Sequence changes in a nanobody against a protein adenylyltransferase

The target is a protein adenylyltransferase from Methanocorpusculaceae: MSIRQTVLETLEHEYPYLQERFGLVQLRLFGSVSRGEDSEESDIDLLYIFKPEYETYQNLFALHEYLTELFGRKVDLVSEEWSGERFLSVVLQDAVTCSAGGMA

The starting nanobody, numbered sequentially along its chain like the target, is: EVQLVESGGGLVQPGGSLRLSCAASGVTTDNNVRGWFRQAPGKGREFVATHLIFPGIERTNYADSVKGRFTISRDNAGNSVYLQMNSLRAEDTAVYYCLFHKLPFRTFSAGDVYWGQGTQVTVSS

Structure prediction before any mutation:
Amino acid sequence: MSIRQTVLETLEHEYPYLQERFGLVQLRLFGSVSRGEDSEESDIDLLYIFKPEYETYQNLFALHEYLTELFGRKVDLVSEEWSGERFLSVVLQDAVTCSAGGMA
Amino acid sequence: EVQLVESGGGLVQPGGSLRLSCAASGVTTDNNVRGWFRQAPGKGREFVATHLIFPGIERTNYADSVKGRFTISRDNAGNSVYLQMNSLRAEDTAVYYCLFHKLPFRTFSAGDVYWGQGTQVTVSS
């Protein structure tokens, strides 16, 4: 059974905290979980953008630790700013963007 | 294969200084983060200092508790990283671990982070 709905609900609940604590401008779920095609071995794939003052290694490390513990499985964090346009055009087709009060 | 070996720990009195070294092999000279974390007994691993080199970006960051007292540096060849620790206090007592993380701003996966075995620093009278 896919974890898609559980991940989305968790992100919706946590996003105000994630945004305040880690300075996120954007966080999006993509990959197999976002499509409901995940297995038990699938990583949770997330695209991120930080506010400029939060773009530090220790912040990224801390975000990764938090999310890994929160979900209890491997998380991959991918920089939206450092990704190529071809990669983004593919993954954003199925990506789900976090917002306060819901996921879109 | 990446290998990291810390050295330079020891026993020092409050107010003293130590310089930690992290010799590395199998690492790149850029597109990485080098740094130091520490772990005191009964506590989690704590960020101390990092030095990031990535195209167009070179940044150094310190934990608030060590700013002004600790300095991270690399040698010119990029194989060794140092932590100069001045004005040491009892609360600096910990095992210090050096870190190497390749390609940290493109994708962060746990498998890209490497740690040394640690070196003990003890600040006591």

Every structure and outcome here comes from computational prediction, and none is measured.

Problem: With the starting nanobody as the reference, what happens on changing Arg59 to Leu in CDR2 and Arg106 to Gly in CDR3?

Solution: The modelled interaction gets weaker, so the reference stays. Leu59 gives up arginine's faint contact with the target's Glu55. Gly106 keeps the backbone hydrogen bond to the target's Ser79, though glycine may leave the loop too flexible. Either substitution could be responsible.

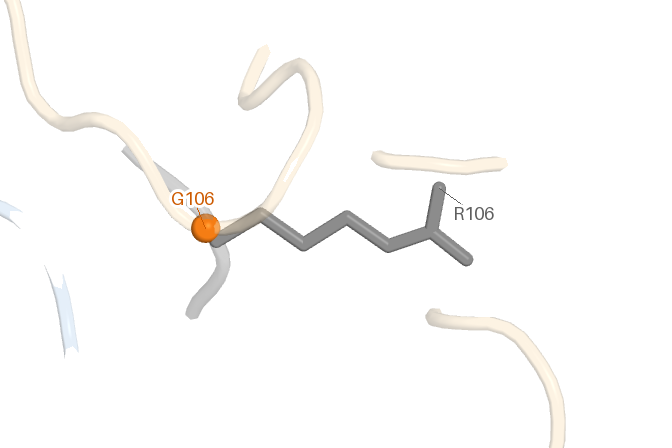
Arg106 to Gly, with no target residue near enough to draw; close-ups show old side chains in gray, new ones in orange and target residues in blue. Here and below, any dashes link polar atoms that lie close in one sampled model; the text follows the consensus of the predictions, so the two can differ.

Problem: How does the nanobody fare with Val33 to Tyr in CDR1 and Ser109 to Glu in CDR3?

Solution: It is a poorer predicted binder, and both substitutions are dropped. Tyr33 rests against the target's Tyr57, as valine does. Ser109, however, hydrogen-bonds to the target's Asp76, and glutamate puts a negative charge beside that acid, a likely source of repulsion. The binder's Asn61 gains a hydrogen bond to the target's Gln58, but Arg106 loses its backbone bond to Ser79.

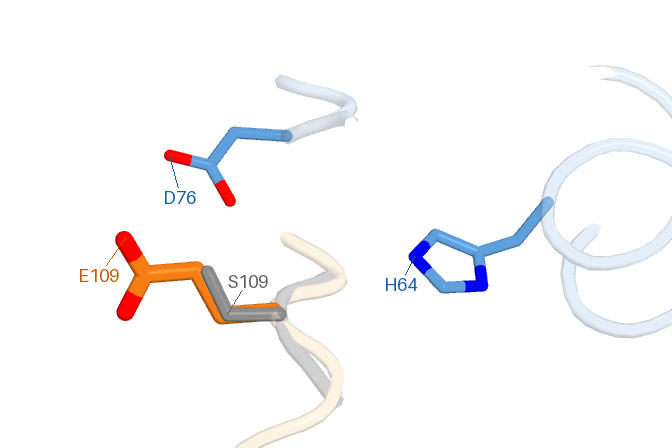
Ser109 to Glu, with the target's His64 and Asp76.

Problem: What does His101 to Trp, in CDR3, do on its own?

Solution: It is predicted to be severely damaging and is discarded. His101 both lies against the target's helical Tyr57 and hydrogen-bonds to it. The variant cannot be placed reliably on the target, so its contacts are unknown, but the larger ring may not fit where histidine does.

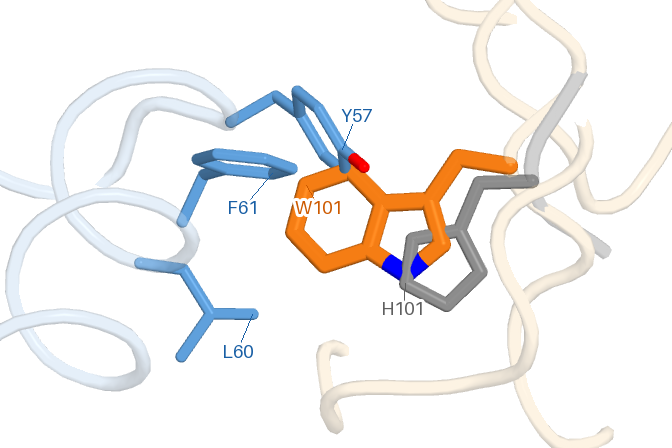
His101 to Trp, laid onto the earlier design's pose, with the target's Tyr57, Leu60 and Phe61.

Problem: What comes of Arg106 to Phe together with Gly111 to Glu, both in CDR3?

Solution: The pair is predicted to be advantageous and makes the new reference. Arg106 holds the target's Ser79 through its backbone, whereas Phe106 lays a ring against the target's Trp82 and has a backbone hydrogen bond to Tyr48. Glu111 forms a salt bridge with the target's Lys74, where glycine has no lasting contact. The binder's Leu103 also meets Tyr57. Aromatic packing and charge pairing may both contribute.

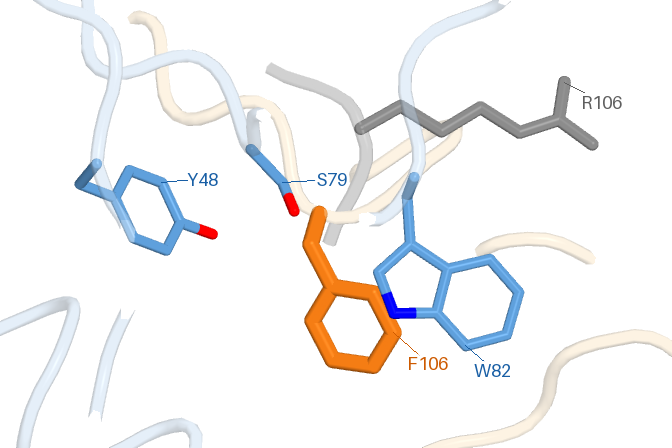
Arg106 to Phe, with the target's Tyr48, Ser79 and Trp82.

Problem: What is the effect of His101 to Tyr and Phe108 to Trp in CDR3?

Solution: The modelled interaction gets much weaker, and the reference is unchanged. Phe108 nestles among the target's helical Tyr57, Leu60, Phe61 and His64, while its backbone bonds to Leu77 on a strand. Again, no dependable binding arrangement emerges. Enlarging position 101 is already costly with tryptophan, so Trp108 cannot be singled out.

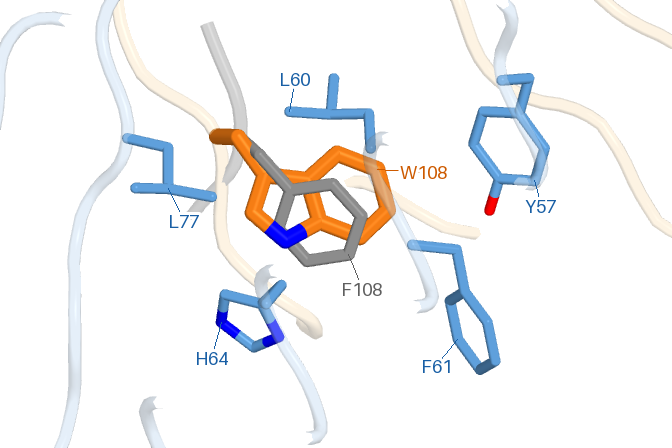
Phe108 to Trp, with the target's Tyr57, Leu60, Phe61, His64 and Leu77.

Problem: How does Phe54 to Ile, in CDR2, affect the design?

Solution: It is predicted to be tolerated, with about the same result, and is not kept. Phe54 has no consistent target contact at this stage, while Ile54 reaches the target's Trp82. An added hydrophobic contact need not bring a gain.

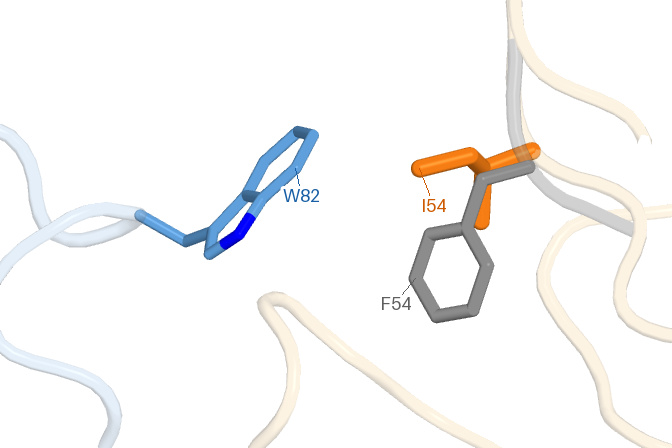
Phe54 to Ile, with the target's Trp82.

Problem: What follows from Val33 to Ala in CDR1?

Solution: This variant is a better predicted binder and becomes the reference. Alanine still touches the target's Tyr57. Elsewhere, the binder's Arg59 gains a salt bridge to the target's Glu55, and its Asn61 settles against the target's Thr56 and Gln58. The smaller side chain may let this face of the nanobody sit more snugly.

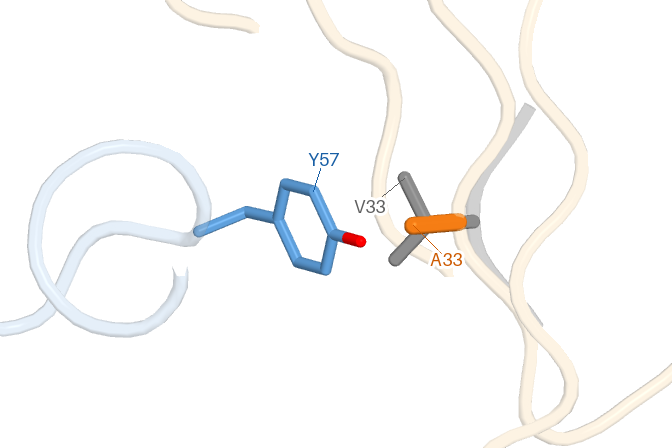
Val33 to Ala, with the target's Tyr57.

Problem: Next come Pro55 to Gly in CDR2 and Phe105 to Gly in CDR3: what do they do?

Solution: Together they are predicted to be helpful, and both are carried forward. Neither old residue has a persistent contact, and the glycines only graze the target's Trp82 and Val78, respectively. The binder's Phe54 now presses against Ser79, although its Arg45 loses a salt bridge to the target's Glu65 and its Leu99 loses contact with Phe61. The glycines may let the loops adjust, but the contacts alone leave the gain unclear.

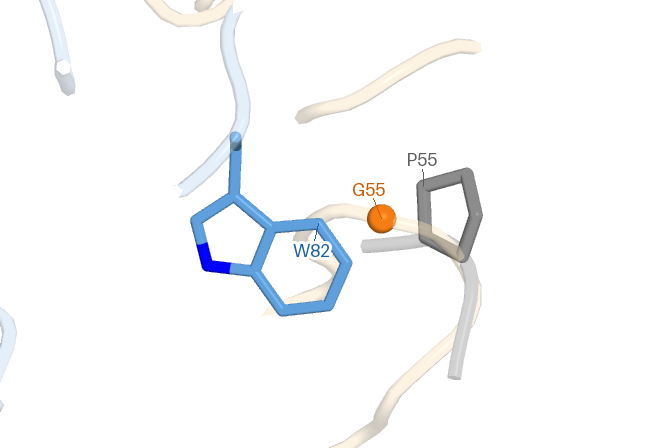
Pro55 to Gly, with the target's Trp82.

Problem: What about Ala33 to Val in CDR1, combined with Lys102 to Asp in CDR3?

Solution: The combination is predicted to be very harmful and is set aside. Val33 still meets the target's Tyr57, neither residue at 102 holds a target contact, and the binder's Phe54 leaves Ser79. Undoing the favorable alanine probably costs something, and the charge reversal may add to it.

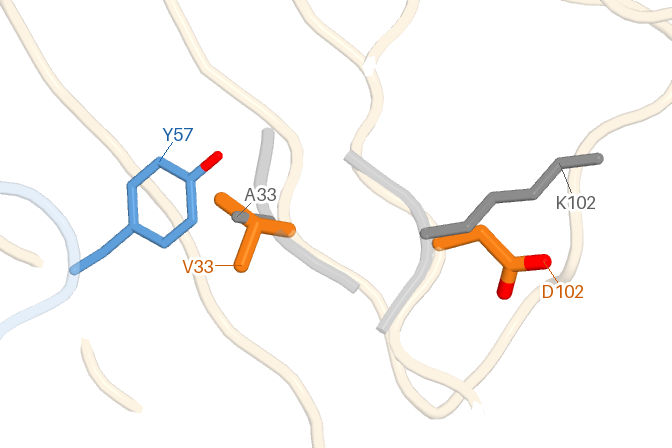
Ala33 to Val and Lys102 to Asp, with the target's Tyr57.

Problem: How do Gly55 to Trp in CDR2 and Phe106 to Asp in CDR3 compare with the reference?

Solution: They give a far poorer predicted binder and are not adopted. Trp55 turns glycine's glancing contact with the target's Trp82 into packing, but Phe54 loses Ser79. Asp106 keeps the backbone bond that Phe106 now makes to Ser79 and adds a hydrogen bond to the target's Ser83, yet gives up the contact with Trp82. A charged group is probably a poor replacement for a ring here.

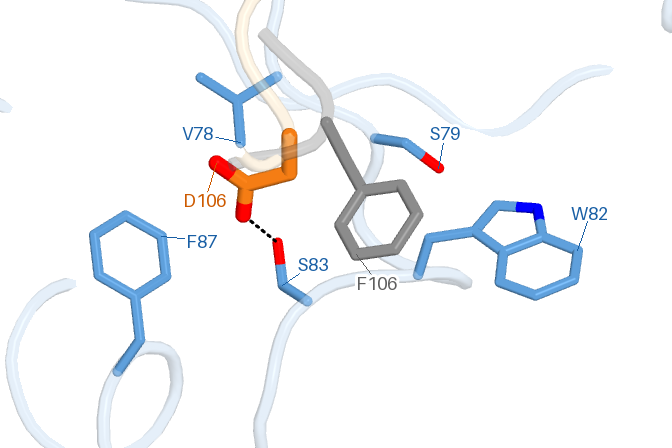
Phe106 to Asp, with the target's Val78, Ser79, Trp82, Ser83 and Phe87.

Problem: What if Phe106 to Asp is paired with Thr107 to Ser, its CDR3 neighbor?

Solution: The modelled interaction is much weaker, so the reference stands. Asp106 only skims the target, without phenylalanine's Ser79 bond or Trp82 packing. Ser107, a methyl group short of threonine, loosens its contact with the target's Asp76 and Val78. The binder's Ser109 also loses its bond to Asp76, and Phe54 leaves Ser79. Two large losses with Asp106 make it a suspect, though it never appears alone.

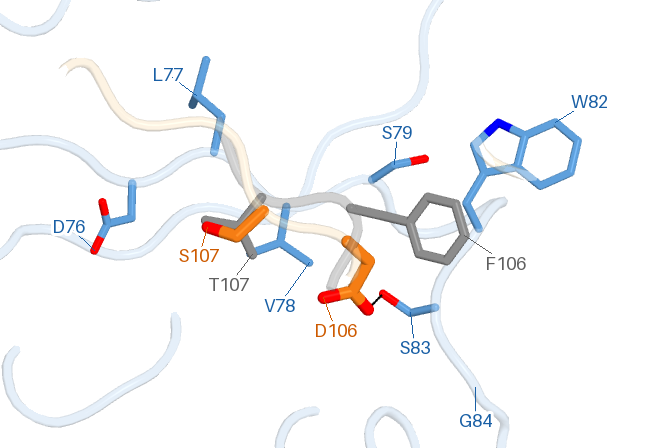
Phe106 to Asp and Thr107 to Ser, with the target's Asp76, Leu77, Val78, Ser79, Trp82, Ser83 and Gly84.

Problem: Where do Arg59 to Ser in CDR2 and Phe106 to Leu in CDR3 leave the design?

Solution: They are predicted to be damaging and are left out. Ser59 drops what is by now only a light contact with the target's Glu55. Leu106 still lies against Trp82 but lacks the backbone bond to Ser79, and the binder's Arg45 regains its salt bridge to Glu65. Hydrophobicity alone may not be enough at 106.

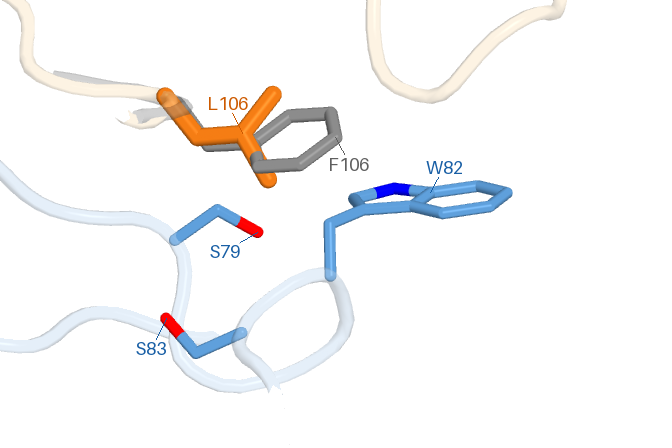
Phe106 to Leu, with the target's Ser79, Trp82 and Ser83.

Problem: What results from Ala110 to Ser and Val113 to Ile in CDR3?

Solution: The modelled interaction gets stronger, and this variant takes over as the reference. Ser110 brushes the target's His64 just as alanine does, and the longer Ile113 just reaches the target's Phe61, where valine has no regular contact. Such marginal contacts do not explain the improvement.

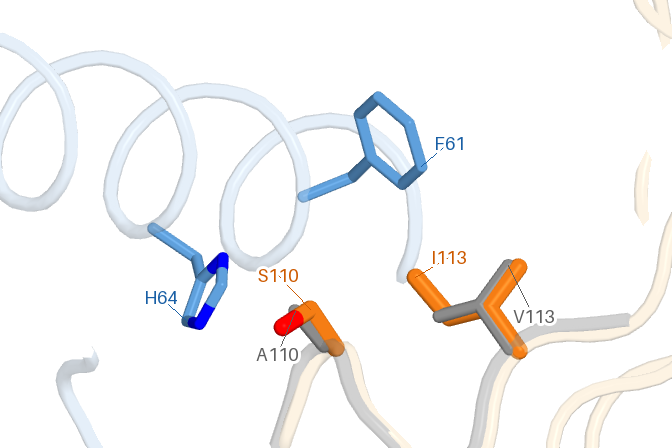
Ala110 to Ser and Val113 to Ile, with the target's Phe61 and His64.

Problem: How does the variant with Phe54 to Val in CDR2 and Glu111 to Trp in CDR3 perform?

Solution: It is a much poorer predicted binder and goes no further. Phe54 spans the target's Ser79 and Trp82, while valine keeps only Trp82, which the binder's Ile57 no longer contacts. Trp111 rests on the target's Asp43 in place of glutamate's salt bridge with Lys74. Losing that charge pair plausibly accounts for part of the drop.

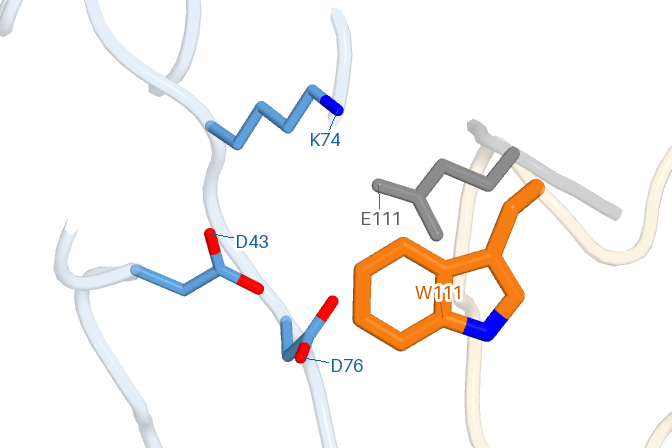
Glu111 to Trp, with the target's Asp43, Lys74 and Asp76.

Problem: What happens with Leu52 to Tyr and Arg59 to Ser, both in CDR2?

Solution: The pair is predicted to be harmless but brings no clear gain, so the reference stays. Tyr52 keeps leucine's contact with the target's Tyr57 and adds Thr56, while Ser59 again leaves Glu55. This suggests that Leu106 is the costlier substitution in the earlier Ser59 variant, unless Tyr52 is offsetting a loss here.

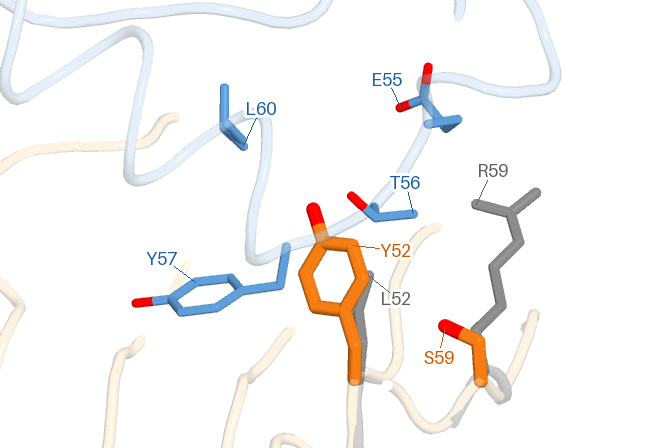
Leu52 to Tyr and Arg59 to Ser, with the target's Glu55, Thr56, Tyr57 and Leu60.

Problem: What is the outcome of Phe54 to Tyr and Gly55 to Val in CDR2?

Solution: They are predicted to be highly damaging, and neither is retained. Tyr54 keeps phenylalanine's contact with the target's Trp82 but loses Ser79, while Val55 packs against Trp82 where glycine only skims it. As with Trp55, a side chain here may hinder the loop conformation that brings position 54 to Ser79, though neither is tested alone.

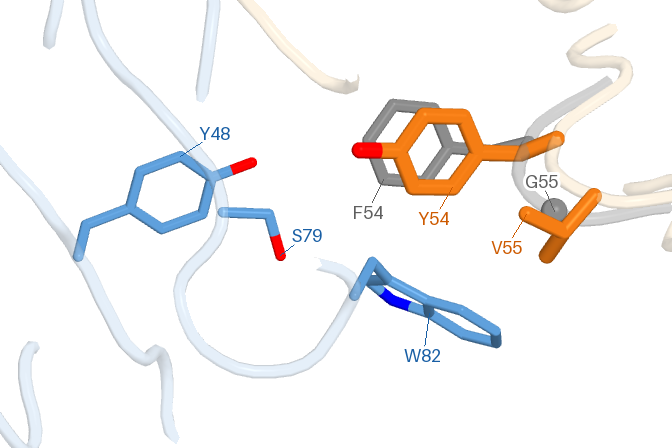
Phe54 to Tyr and Gly55 to Val, with the target's Tyr48, Ser79 and Trp82.

The best design carries Val33 to Ala, Pro55 to Gly, Phe105 to Gly, Arg106 to Phe, Ala110 to Ser, Gly111 to Glu and Val113 to Ile. It is a far better predicted binder than the start, with a confidently modelled interface.

Its sequence is: EVQLVESGGGLVQPGGSLRLSCAASGVTTDNNARGWFRQAPGKGREFVATHLIFGGIERTNYADSVKGRFTISRDNAGNSVYLQMNSLRAEDTAVYYCLFHKLPGFTFSSEDIYWGQGTQVTVSS

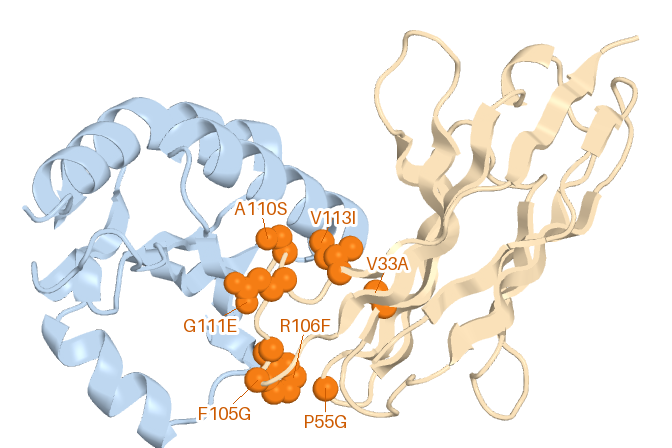
The final complex, with the target pale blue, the binder pale orange and side chains that differ from the start as orange spheres.

The predictions favor a binder that covers the target's helical patch around Tyr57 and Phe61 while CDR3 pairs its backbone with the strand at Leu77 and Ser79. His101 and Phe108 sit at the heart of this fit. Ala33, Thr50, Leu52 and Leu99 also surround Tyr57, with small alanine preferred to valine at 33, and the framework's Phe37 and Trp115 cover Phe61.

At the target's Trp82, the models favor Phe106 alongside Phe54 and Ile57, with glycines at 55 and 105. Along the strand and adjoining loop, they favor Thr107 against Val78, a neutral hydrogen-bonding Ser109 beside Asp76, and an acidic Glu111 facing Lys74, though these preferences come from paired substitutions.

The predictions argue against larger rings at 101 and, less certainly because they come with other changes, against acids at 106 or 109, bulk at 55 and giving up the salt bridge at 111.